# Replacing side chains in a minibinder against a methionine sulfoxide reductase

The target is an animal peptide-methionine (R)-S-oxide reductase, an enzyme that repairs oxidized methionine in proteins. The sequence used here may represent a single domain of it.

Target sequence: MSSQQSDPGVVDKSQLEEAKKKLTPEQYHVTQEKGTERPFSGVYNKHSEPGTYRCVVCNDLLFESDSKFDSGCGWPAFSDVIDKSKVKLTTDSSHGMIRTEVTCNNCGAHLGHVFDDGPRPTGQRYCINSCSLNFEAKR

The site is formed by several strands and the loops around them. The binder is a helical miniprotein of 89 residues.

Starting design: MIKLLLELVEMLEKNMMKYPGGLTPVNAKILKEIKKEIRKYEGLDLNAKELREIKKRFKKILKKYGQKTIAINILHIADKVIKKAEELE

In silico complex, binder last:
């Protein structure tokens, strides 16, 4: 049984609007309103099962469990995205901080932020909200 | 101006703990060193030129750690305080 659509790079506008209607209030707040889940509250914060993480809105593939690590910061952390084309990076000056926002390149959903304090070899820490992701176990 | 500089750095630290990204151990260590440097000048009335020298000291601390995101934020704060000092002169 496949949970992946054959067209991850292009999403019909009407399909996106239907997907947004199915989001929980928290998923909508985070992905559509640039919100954040409470630290240490997300279901994937300490999740370590092998598999993949997809955008909760459009189901595009974003991260693999192999890049996931425990940052101790209260949100899921990944040392790399599966492919750089899957995300869009934008300067974010909100809340008295200068950060780099990470959005899903396919549908625009807010995912989180990326920092340069991650583990080698990438040096990157993608700090991603659990509620912006759906996990798909690999077996 | 030193009090303002310390207040803004403390506000950055608070926001990093409150908002996405969090406060990593390495960034907490960096902020501790930056605050320690600022506190050396407590009680002094420093002008913009002297504040630029403090910014240079920040750059030396930040270079040891190589953490670009927090460096951008700390140096931005220093620049804001220097600009305010220039406006008062």
């Amino acid at each position: 049984m496949s949970s992946q659509q054959s067209d991850p790079g292009v999403v019909d506008k009407s399909q996106l609007e239907e997907a947004k209607k199915k989001l929980t209030p928290e998923q909508y707040h985070v992905t559509q309103e640039k919100g954040t889940e409470r630290p240490f509250s997300g279901v994937y914060n300490k999740h370590s099962e092998p598999g993949t993480y997809r955008c909760v809105v459009c189901n595009d593939l974003l991260f693999e469990s192999d890049s996931k690590f425990d940052s101790g910061c209260g949100w899921p952390a990944f040392s790399d995205v599966i492919d750089k084309s899957k995300v869009k990076l934008t300067t974010d000056s909100s809340h008295g901080m200068i950060r780099t926002e990470v959005t899903c390149n396919n549908c625009g959903a807010h995912l989180g932020h990326v920092f340069d304090d991650g583990p080698r070899p990438t040096g990157q820490r993608y700090c991603i909200n659990s509620c912006s992701l759906n996990f798909e176990a690999k077996r | 101006m030193i009090k303002l500089l310390l207040e803004l750095v403390e506000m950055l630290e608070k926001n990093m703990m409150k908002y996405p990204g969090g406060l990593t151990p390495v960034n907490a260590k960096i902020l501790k060193e930056i605050k320690k440097e600022i506190r050396k000048y407590e009680g002094l009335d420093l002008n913009a030129k002297e504040l630029r020298e403090i910014k240079k000291r920040f750059k030396k601390i930040l270079k040891k750690y190589g953490q670009k995101t927090i460096a951008i934020n700390i140096l931005h704060i220093a620049d804001k305080v220097i600009k305010k000092a220039e406006e008062l002169e």

At the outset, the binder's first helix and the loop after it meet target T36, H95, M97, R99 and R125, while its fourth helix lies against target I98, F115 and D116. All structures and effects on binding described here are inferred by computation, not observed in experiments. Each step makes one or more replacements in the parent, meaning the best design so far, and is judged against it.

1. N73→Y replaces an asparagine in the binder's fourth helix that rests against target I98 and hydrogen-bonds to its backbone. The variant is predicted to bind more weakly, so the starting design remains the parent. The tyrosine variant cannot be placed on the target with confidence, which leaves its contacts unknown. A short amide is well suited to bonding with a nearby backbone, and a large ring probably cannot fit the same space or make the same bond.

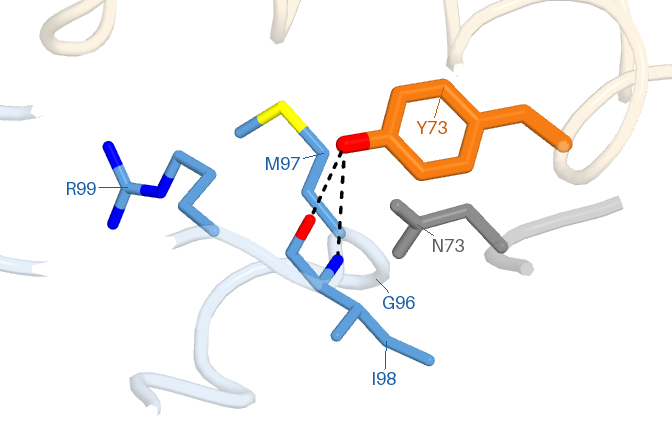
N73→Y beside target G96, M97, I98 and R99, with the old side chain in gray, the new one in orange and target residues in blue. Throughout, dashed lines are the polar contacts of just the one model drawn; the description keeps to bonds found in a majority of the models.

2. K68→Y changes a residue early in the fourth helix, whose backbone hydrogen-bonds to target D116. Predicted binding is about the same, and the parent is kept. Tyrosine preserves the bond, as one might expect of an interaction made by the main chain. Binder N27 and Q67 lose their contacts with target D117 at no evident net cost.

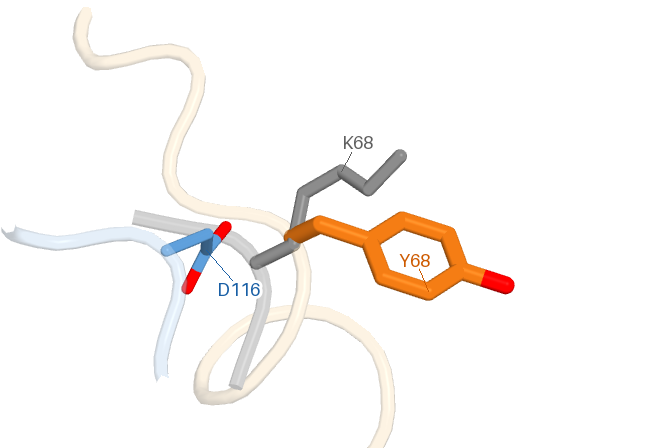
K68→Y next to target D116.

3. Y19→R and P20→S alter the loop after the first helix, where the tyrosine lies against target H95 and M97, and the proline touches target T36 and bonds through its backbone to R99. Together they leave predicted binding essentially unchanged, and neither is carried forward. Arginine keeps the tyrosine's partners and adds a hydrogen bond to H95. Serine keeps the R99 bond and trades the T36 contact for hydrogen bonds to target H113 and the backbone of C127. Polar groups must shed water to pair up, which may be why the added bonds bring no clear gain.

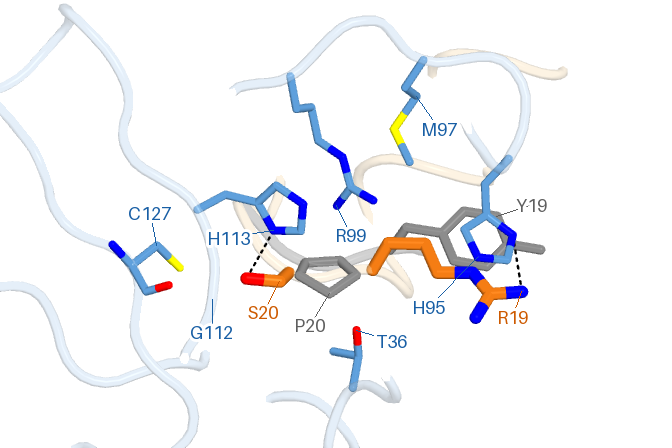
Y19→R and P20→S among target T36, H95, M97, R99, H113 and C127.

4. K59→E reverses a charge in the third helix that has no lasting contact with the target, and H76→F replaces a fourth-helix histidine that leans on target I98. The variant is predicted to bind about as well as the parent, which stays. Phenylalanine meets I98 as histidine does, and binder K68 now rests against target D116. Either ring seems adequate at position 76.

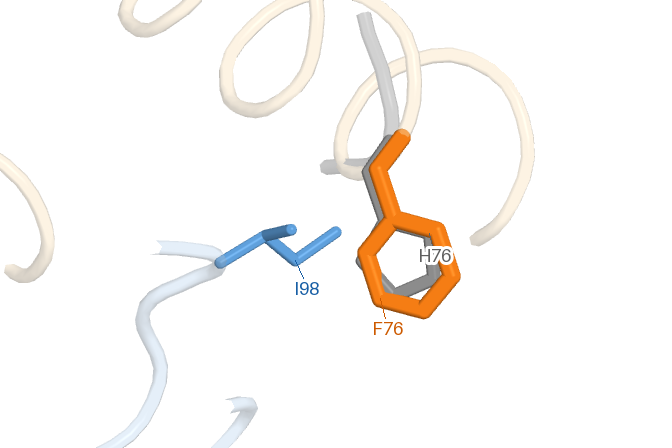
H76→F beside target I98.

5. G21→M adds a side chain to a loop residue whose contact is a backbone hydrogen bond to target R125. This replacement is predicted to improve binding, and the variant becomes the parent. Methionine retains the bond and packs against target F115, while its neighbor P20 gains contact with target F115 and C127. Binder T24, N27 and Q67 give up their contacts with target D117. The likely explanation is that covering an aromatic ring with a flexible, nonpolar side chain is worth more than those polar contacts.

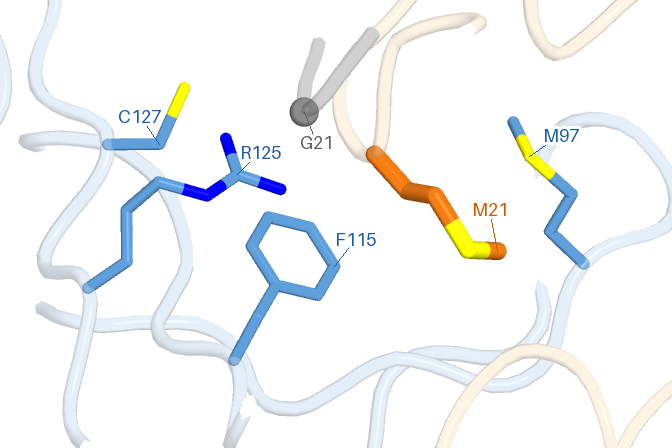
G21→M with target M97, F115, R125 and C127.

6. N73→Y is now made in the parent carrying M21, where the asparagine touches target M97 and I98 and bonds to the I98 backbone. It is predicted to impair binding severely, and N73 stays. Again there is no reliable model of the bound variant. The result on both backgrounds suggests that tyrosine is a poor fit this close to the target's main chain.

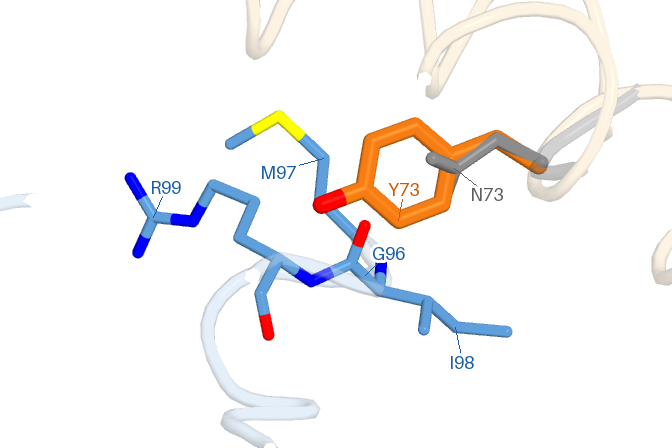
N73→Y near target G96, M97, I98 and R99, with the variant superimposed on the parent's pose.

7. M21→G removes the side chain lying on target F115, and H76→F changes the ring beside target I98. The pair is predicted to bind more weakly and is set aside. Position 76 still touches I98, and the contacts with target D117 return, but position 21 loses F115 and binder P20 loses target W75, F115 and C127. Since H76→F is part of a neutral pair in step 4, the missing methionine is the likelier cause.

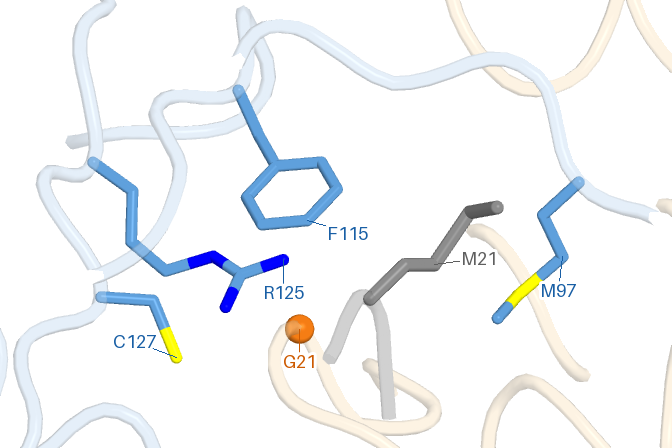
M21→G with target M97, F115, R125 and C127.

8. K18→E reverses a charge at the end of the first helix, where lysine only grazes target P39 and W75. No real change in binding is predicted, so the parent keeps K18. Glutamate is similarly peripheral, although binder Y19 picks up a contact with target T36. The charge here probably faces mostly solvent.

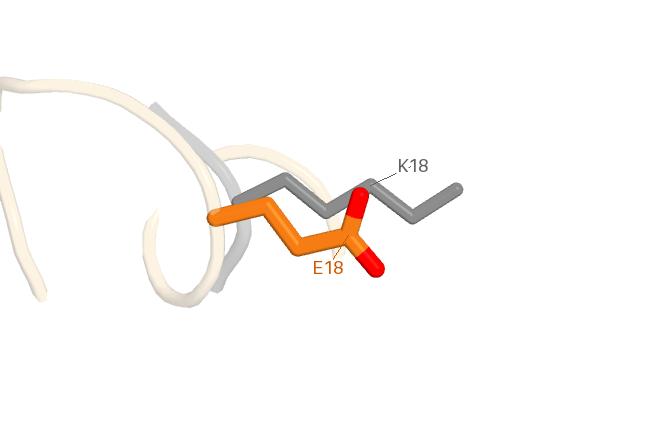
K18→E on the binder, with no target residue near enough to be drawn.

9. N15→T replaces a first-helix asparagine that touches target M97 and bonds to the backbone of H95. With it, P20→A trims the proline that sits among target T36, W75, F115 and C127 and bonds through its backbone to R99. The variant is predicted to bind far more weakly and is dropped. Threonine keeps M97 but loses the H95 bond, alanine hardly reaches its neighbors, and binder Y19 comes off M97. Binder N27 and Q67 regain target D117, evidently without compensating. The whole segment appears to loosen, though the share of each replacement is unknown.

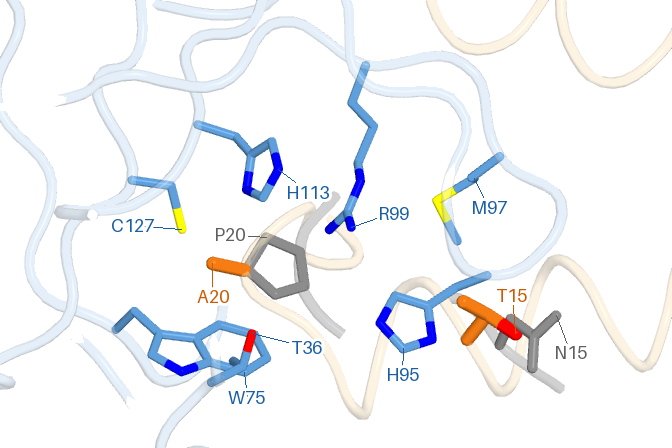
N15→T and P20→A among target T36, W75, H95, M97, R99 and C127.

10. Y19→Q replaces the tyrosine on target H95 and M97, and P20→V the proline among target T36, W75, F115 and C127. Binding is predicted to stay about level, and the parent is retained. Glutamine keeps the tyrosine's partners and hydrogen-bonds to T36. Valine holds the backbone bond to target R99 and touches T36, W75, G112, H113 and C127, while the contacts with target D117 reappear. A compact, branched side chain seems able to fill roughly the role of proline.

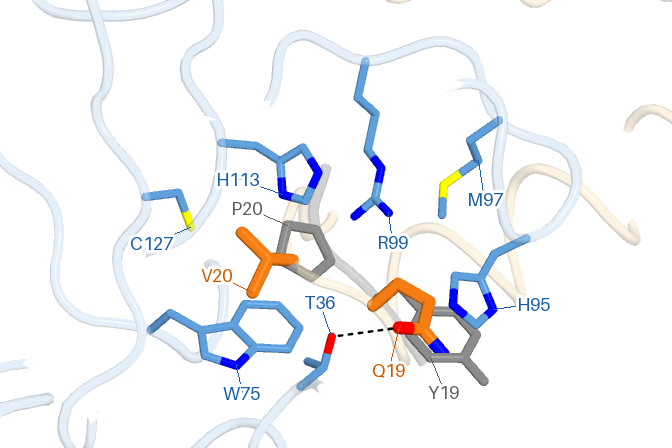
Y19→Q and P20→V among target T36, W75, H95, M97, H113 and C127.

11. T69→R and H76→V both fall in the fourth helix. The threonine touches target F115 and bonds to D116 through side chain and backbone, and the histidine rests on target I98. These replacements are predicted to impair binding, and neither is kept. Arginine retains F115, reaches target R99 and bonds to T100 and the I98 backbone, but lacks the side-chain bond to D116. Valine still meets I98, and binder N15 loses target M97. The long arginine's new contacts may not repay the lost threonine bond, though the smaller valine could also contribute.

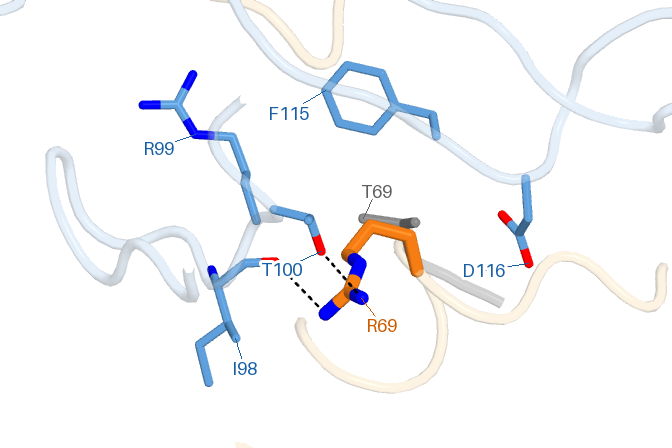
T69→R with target I98, R99, T100, F115 and D116.

12. M16→R changes a first-helix methionine that just brushes target M97, while P20→Q puts an amide where proline meets target T36, W75, F115 and C127. The variant is predicted to bind more weakly, leaving the parent in place. Glutamine loses F115 but hydrogen-bonds to target H113, N129 and the C127 backbone, and binder M21 gains target M97 and R99. The new arginine, however, lies close to target R125. Repulsion between these positive charges may outweigh the added bonds, but neither replacement is tested alone.

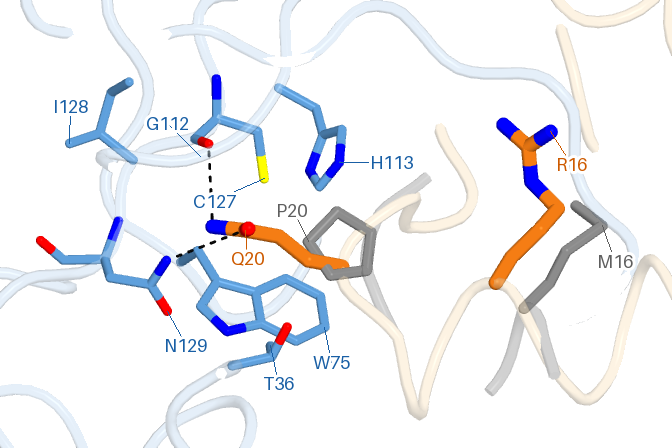
M16→R and P20→Q with target T36, W75, H113, C127 and N129.

13. Q67→N shortens a residue in the loop before the fourth helix that makes only glancing contact with target D117. The variant is predicted to bind more tightly and becomes the parent, carrying M21 and N67. Asparagine merely skims target D116 and D117, and elsewhere binder Y19 gains target T36. These contacts do not clearly explain the gain.

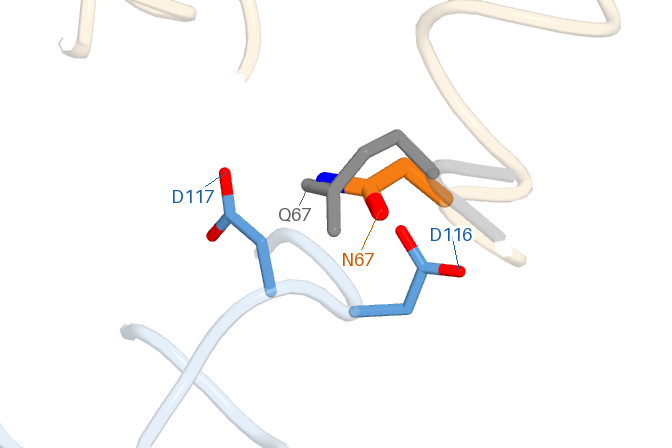
Q67→N near target D116 and D117.

14. N15→G removes the side chain that touches target M97 and bonds to the H95 backbone, and T69→I replaces the threonine that touches target F115 and bonds to D116. The combination is predicted to impair binding and is discarded. Glycine loses the H95 bond and scarcely reaches M97. Isoleucine lies against F115 and D116 without hydrogen bonds, and binder K68 no longer rests against D116. Either loss of polar pairing could be responsible, and glycine may also destabilize the first helix.

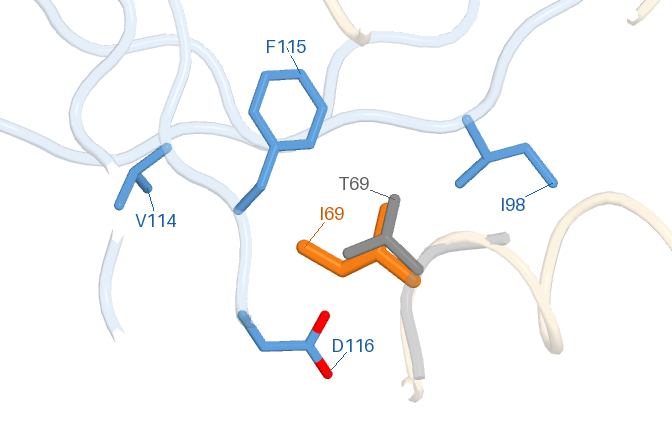
T69→I with target I98, V114, F115 and D116.

15. L12→F enlarges a first-helix residue lying on target M97. Alongside it, P20→E puts an acid in place of the proline that touches target T36, W75, F115 and C127. The pair is predicted to improve binding, and both replacements enter the parent. Phenylalanine stays on M97. Glutamate keeps the backbone bond to target R99, adds a salt bridge to it, touches G112 and hydrogen-bonds to T36, H110, H113 and N129. Binder Y19 also bonds to target H95, and binder N27 to target D117. An opposite charge and surrounding hydrogen-bond donors plausibly repay the cost of burying a carboxylate, although F12 may share the credit.

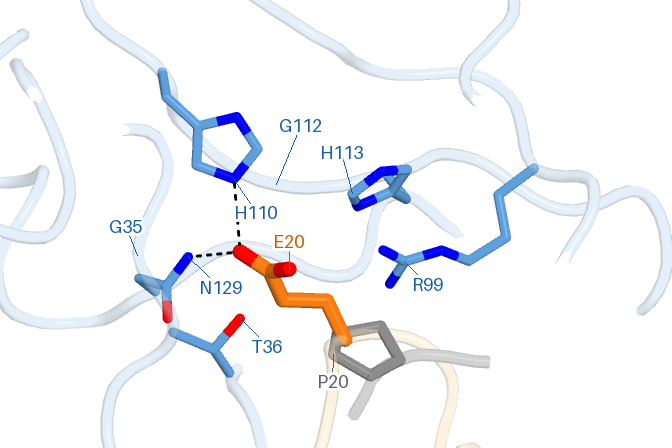
P20→E among target T36, R99, H110, G112, H113 and N129.

16. E20→S shortens and neutralizes the side chain that pairs with target R99 and bonds to T36, H110, H113 and N129. The variant is predicted to bind much more weakly, so E20 stays. Serine makes only marginal contacts, and binder Y19 gains a backbone bond to R99 while losing its bond to target H95. Because F12 is still present, this points to the glutamate itself as important. Serine looks harmless in step 3, but there it is paired with Y19→R and compared with proline.

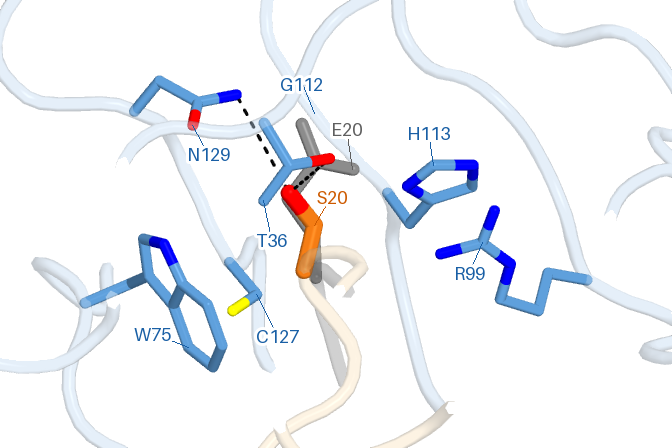
E20→S with target T36, W75, R99, H113, C127 and N129.

17. M17→E alters a first-helix residue at the fringe of target P39 and W75, and E20→G removes the side chain held by target R99 and its polar neighbors. Together they are predicted to impair binding, and the parent is unchanged. Position 17 stays peripheral, while glycine keeps only the backbone bond to R99. Binder M21 gains target W75 and G112, and binder T69 loses its backbone bond to target D116. Loss of the carboxylate at position 20 is the likely cause, though the contacts do not settle why the penalty is milder than with serine.

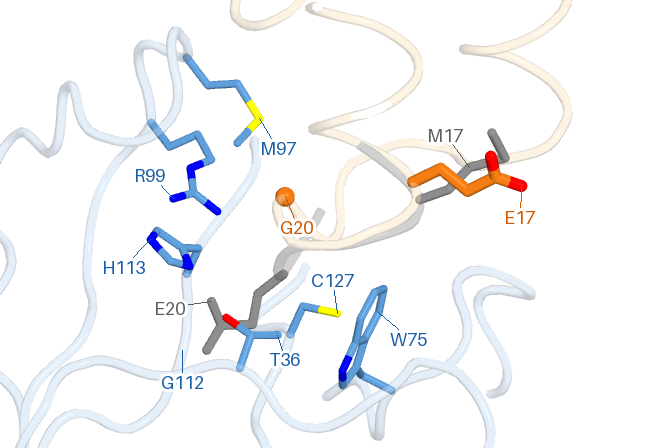
M17→E and E20→G with target T36, W75, M97, R99, G112 and H113.

18. E20→Y substitutes an aromatic ring for the glutamate bonded to target T36, R99, H110, H113 and N129. This is predicted to impair binding greatly, and it is not kept. Tyrosine loses all those partners and lies against target F115 instead. The ring is probably too bulky for the glutamate's place, and its hydroxyl offers R99 no negative charge.

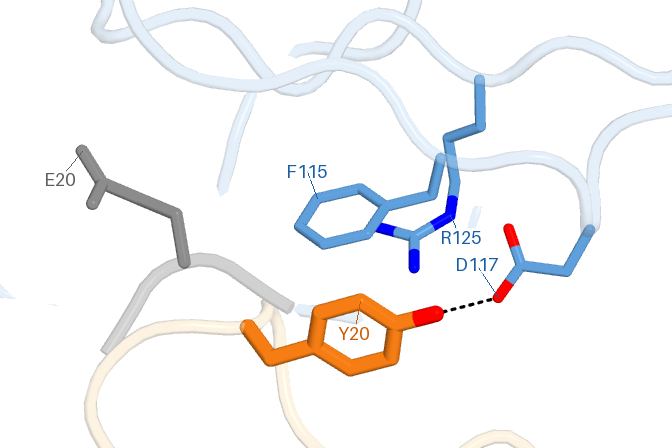
E20→Y near target F115, D117 and R125, with the parent binder superimposed on the variant's pose.

19. M21→G, this time alone, replaces the methionine that covers target F115 and bonds through its backbone to R125. The variant is predicted to bind far more weakly, and M21 is retained. Glycine loses both interactions and only brushes target P39, F40, G74 and W75. Binder E20 gains F115 but loses target T36 and its backbone bond to R99. Methionine therefore seems both to supply nonpolar contact and to hold the loop where the glutamate can reach its partners.

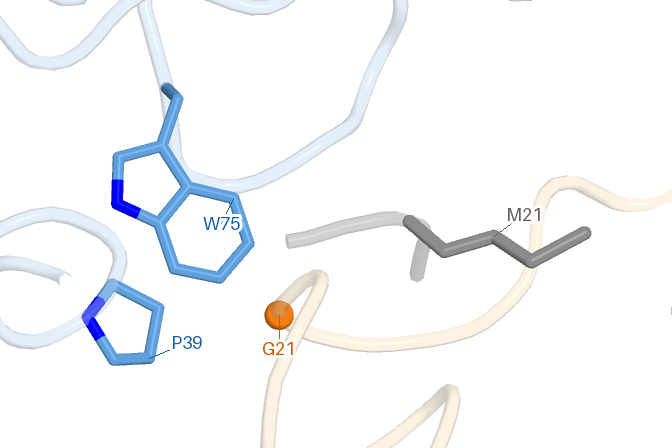
M21→G near target P39 and W75, with the parent binder superimposed on the variant's pose.

The best design is the parent from step 15, which carries L12→F, P20→E, G21→M and Q67→N. It is predicted to bind far more tightly than the starting design, and its interface is modelled with confidence.

Final design: MIKLLLELVEMFEKNMMKYEMGLTPVNAKILKEIKKEIRKYEGLDLNAKELREIKKRFKKILKKYGNKTIAINILHIADKVIKKAEELE

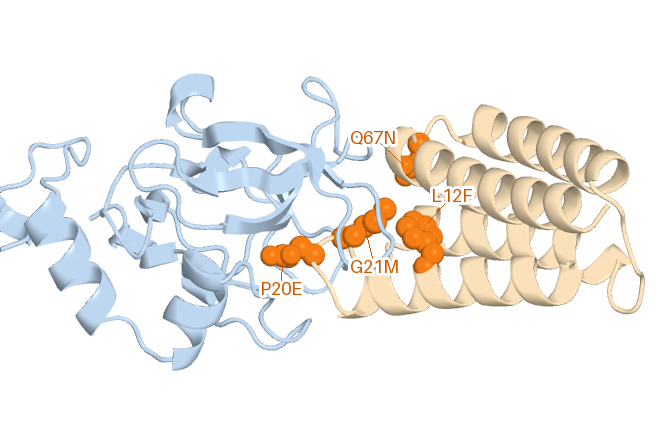
The whole final complex, with the target in pale blue, the binder in pale orange and the side chains that differ from the start as orange spheres.

Against this target, the predictions favor a binder loop that presents an acid next to a flexible, nonpolar side chain. Glutamate at position 20 pairs with target R99 amid T36, H110, H113 and N129, while methionine at position 21 covers target F115 and bonds through its backbone to R125. Of the changes kept, these have the clearest support from single replacements.

Around that loop, the predictions favor short polar side chains with specific partners: binder N73 for the backbone of target I98, and, on evidence from paired replacements only, binder N15 for the backbone of target H95 and binder T69 for target D116. Binder F12 and Y19 cover target M97, and binder I72 and H76 cover target I98, with some apparent freedom at positions 19 and 76. Asparagine is preferred to glutamine at position 67 for unclear reasons, and the separate value of F12 is unknown. Contacts with target D117 come and go without tracking predicted binding.

The predictions argue against glycine at position 21, tyrosine at position 73, and a very small or aromatic residue in place of E20. More tentatively, they argue against a positive charge near target R125. They favor hydrogen bonds where the side chain also suits its surroundings in size and charge, since added bonds alone repeatedly fail to improve predicted binding.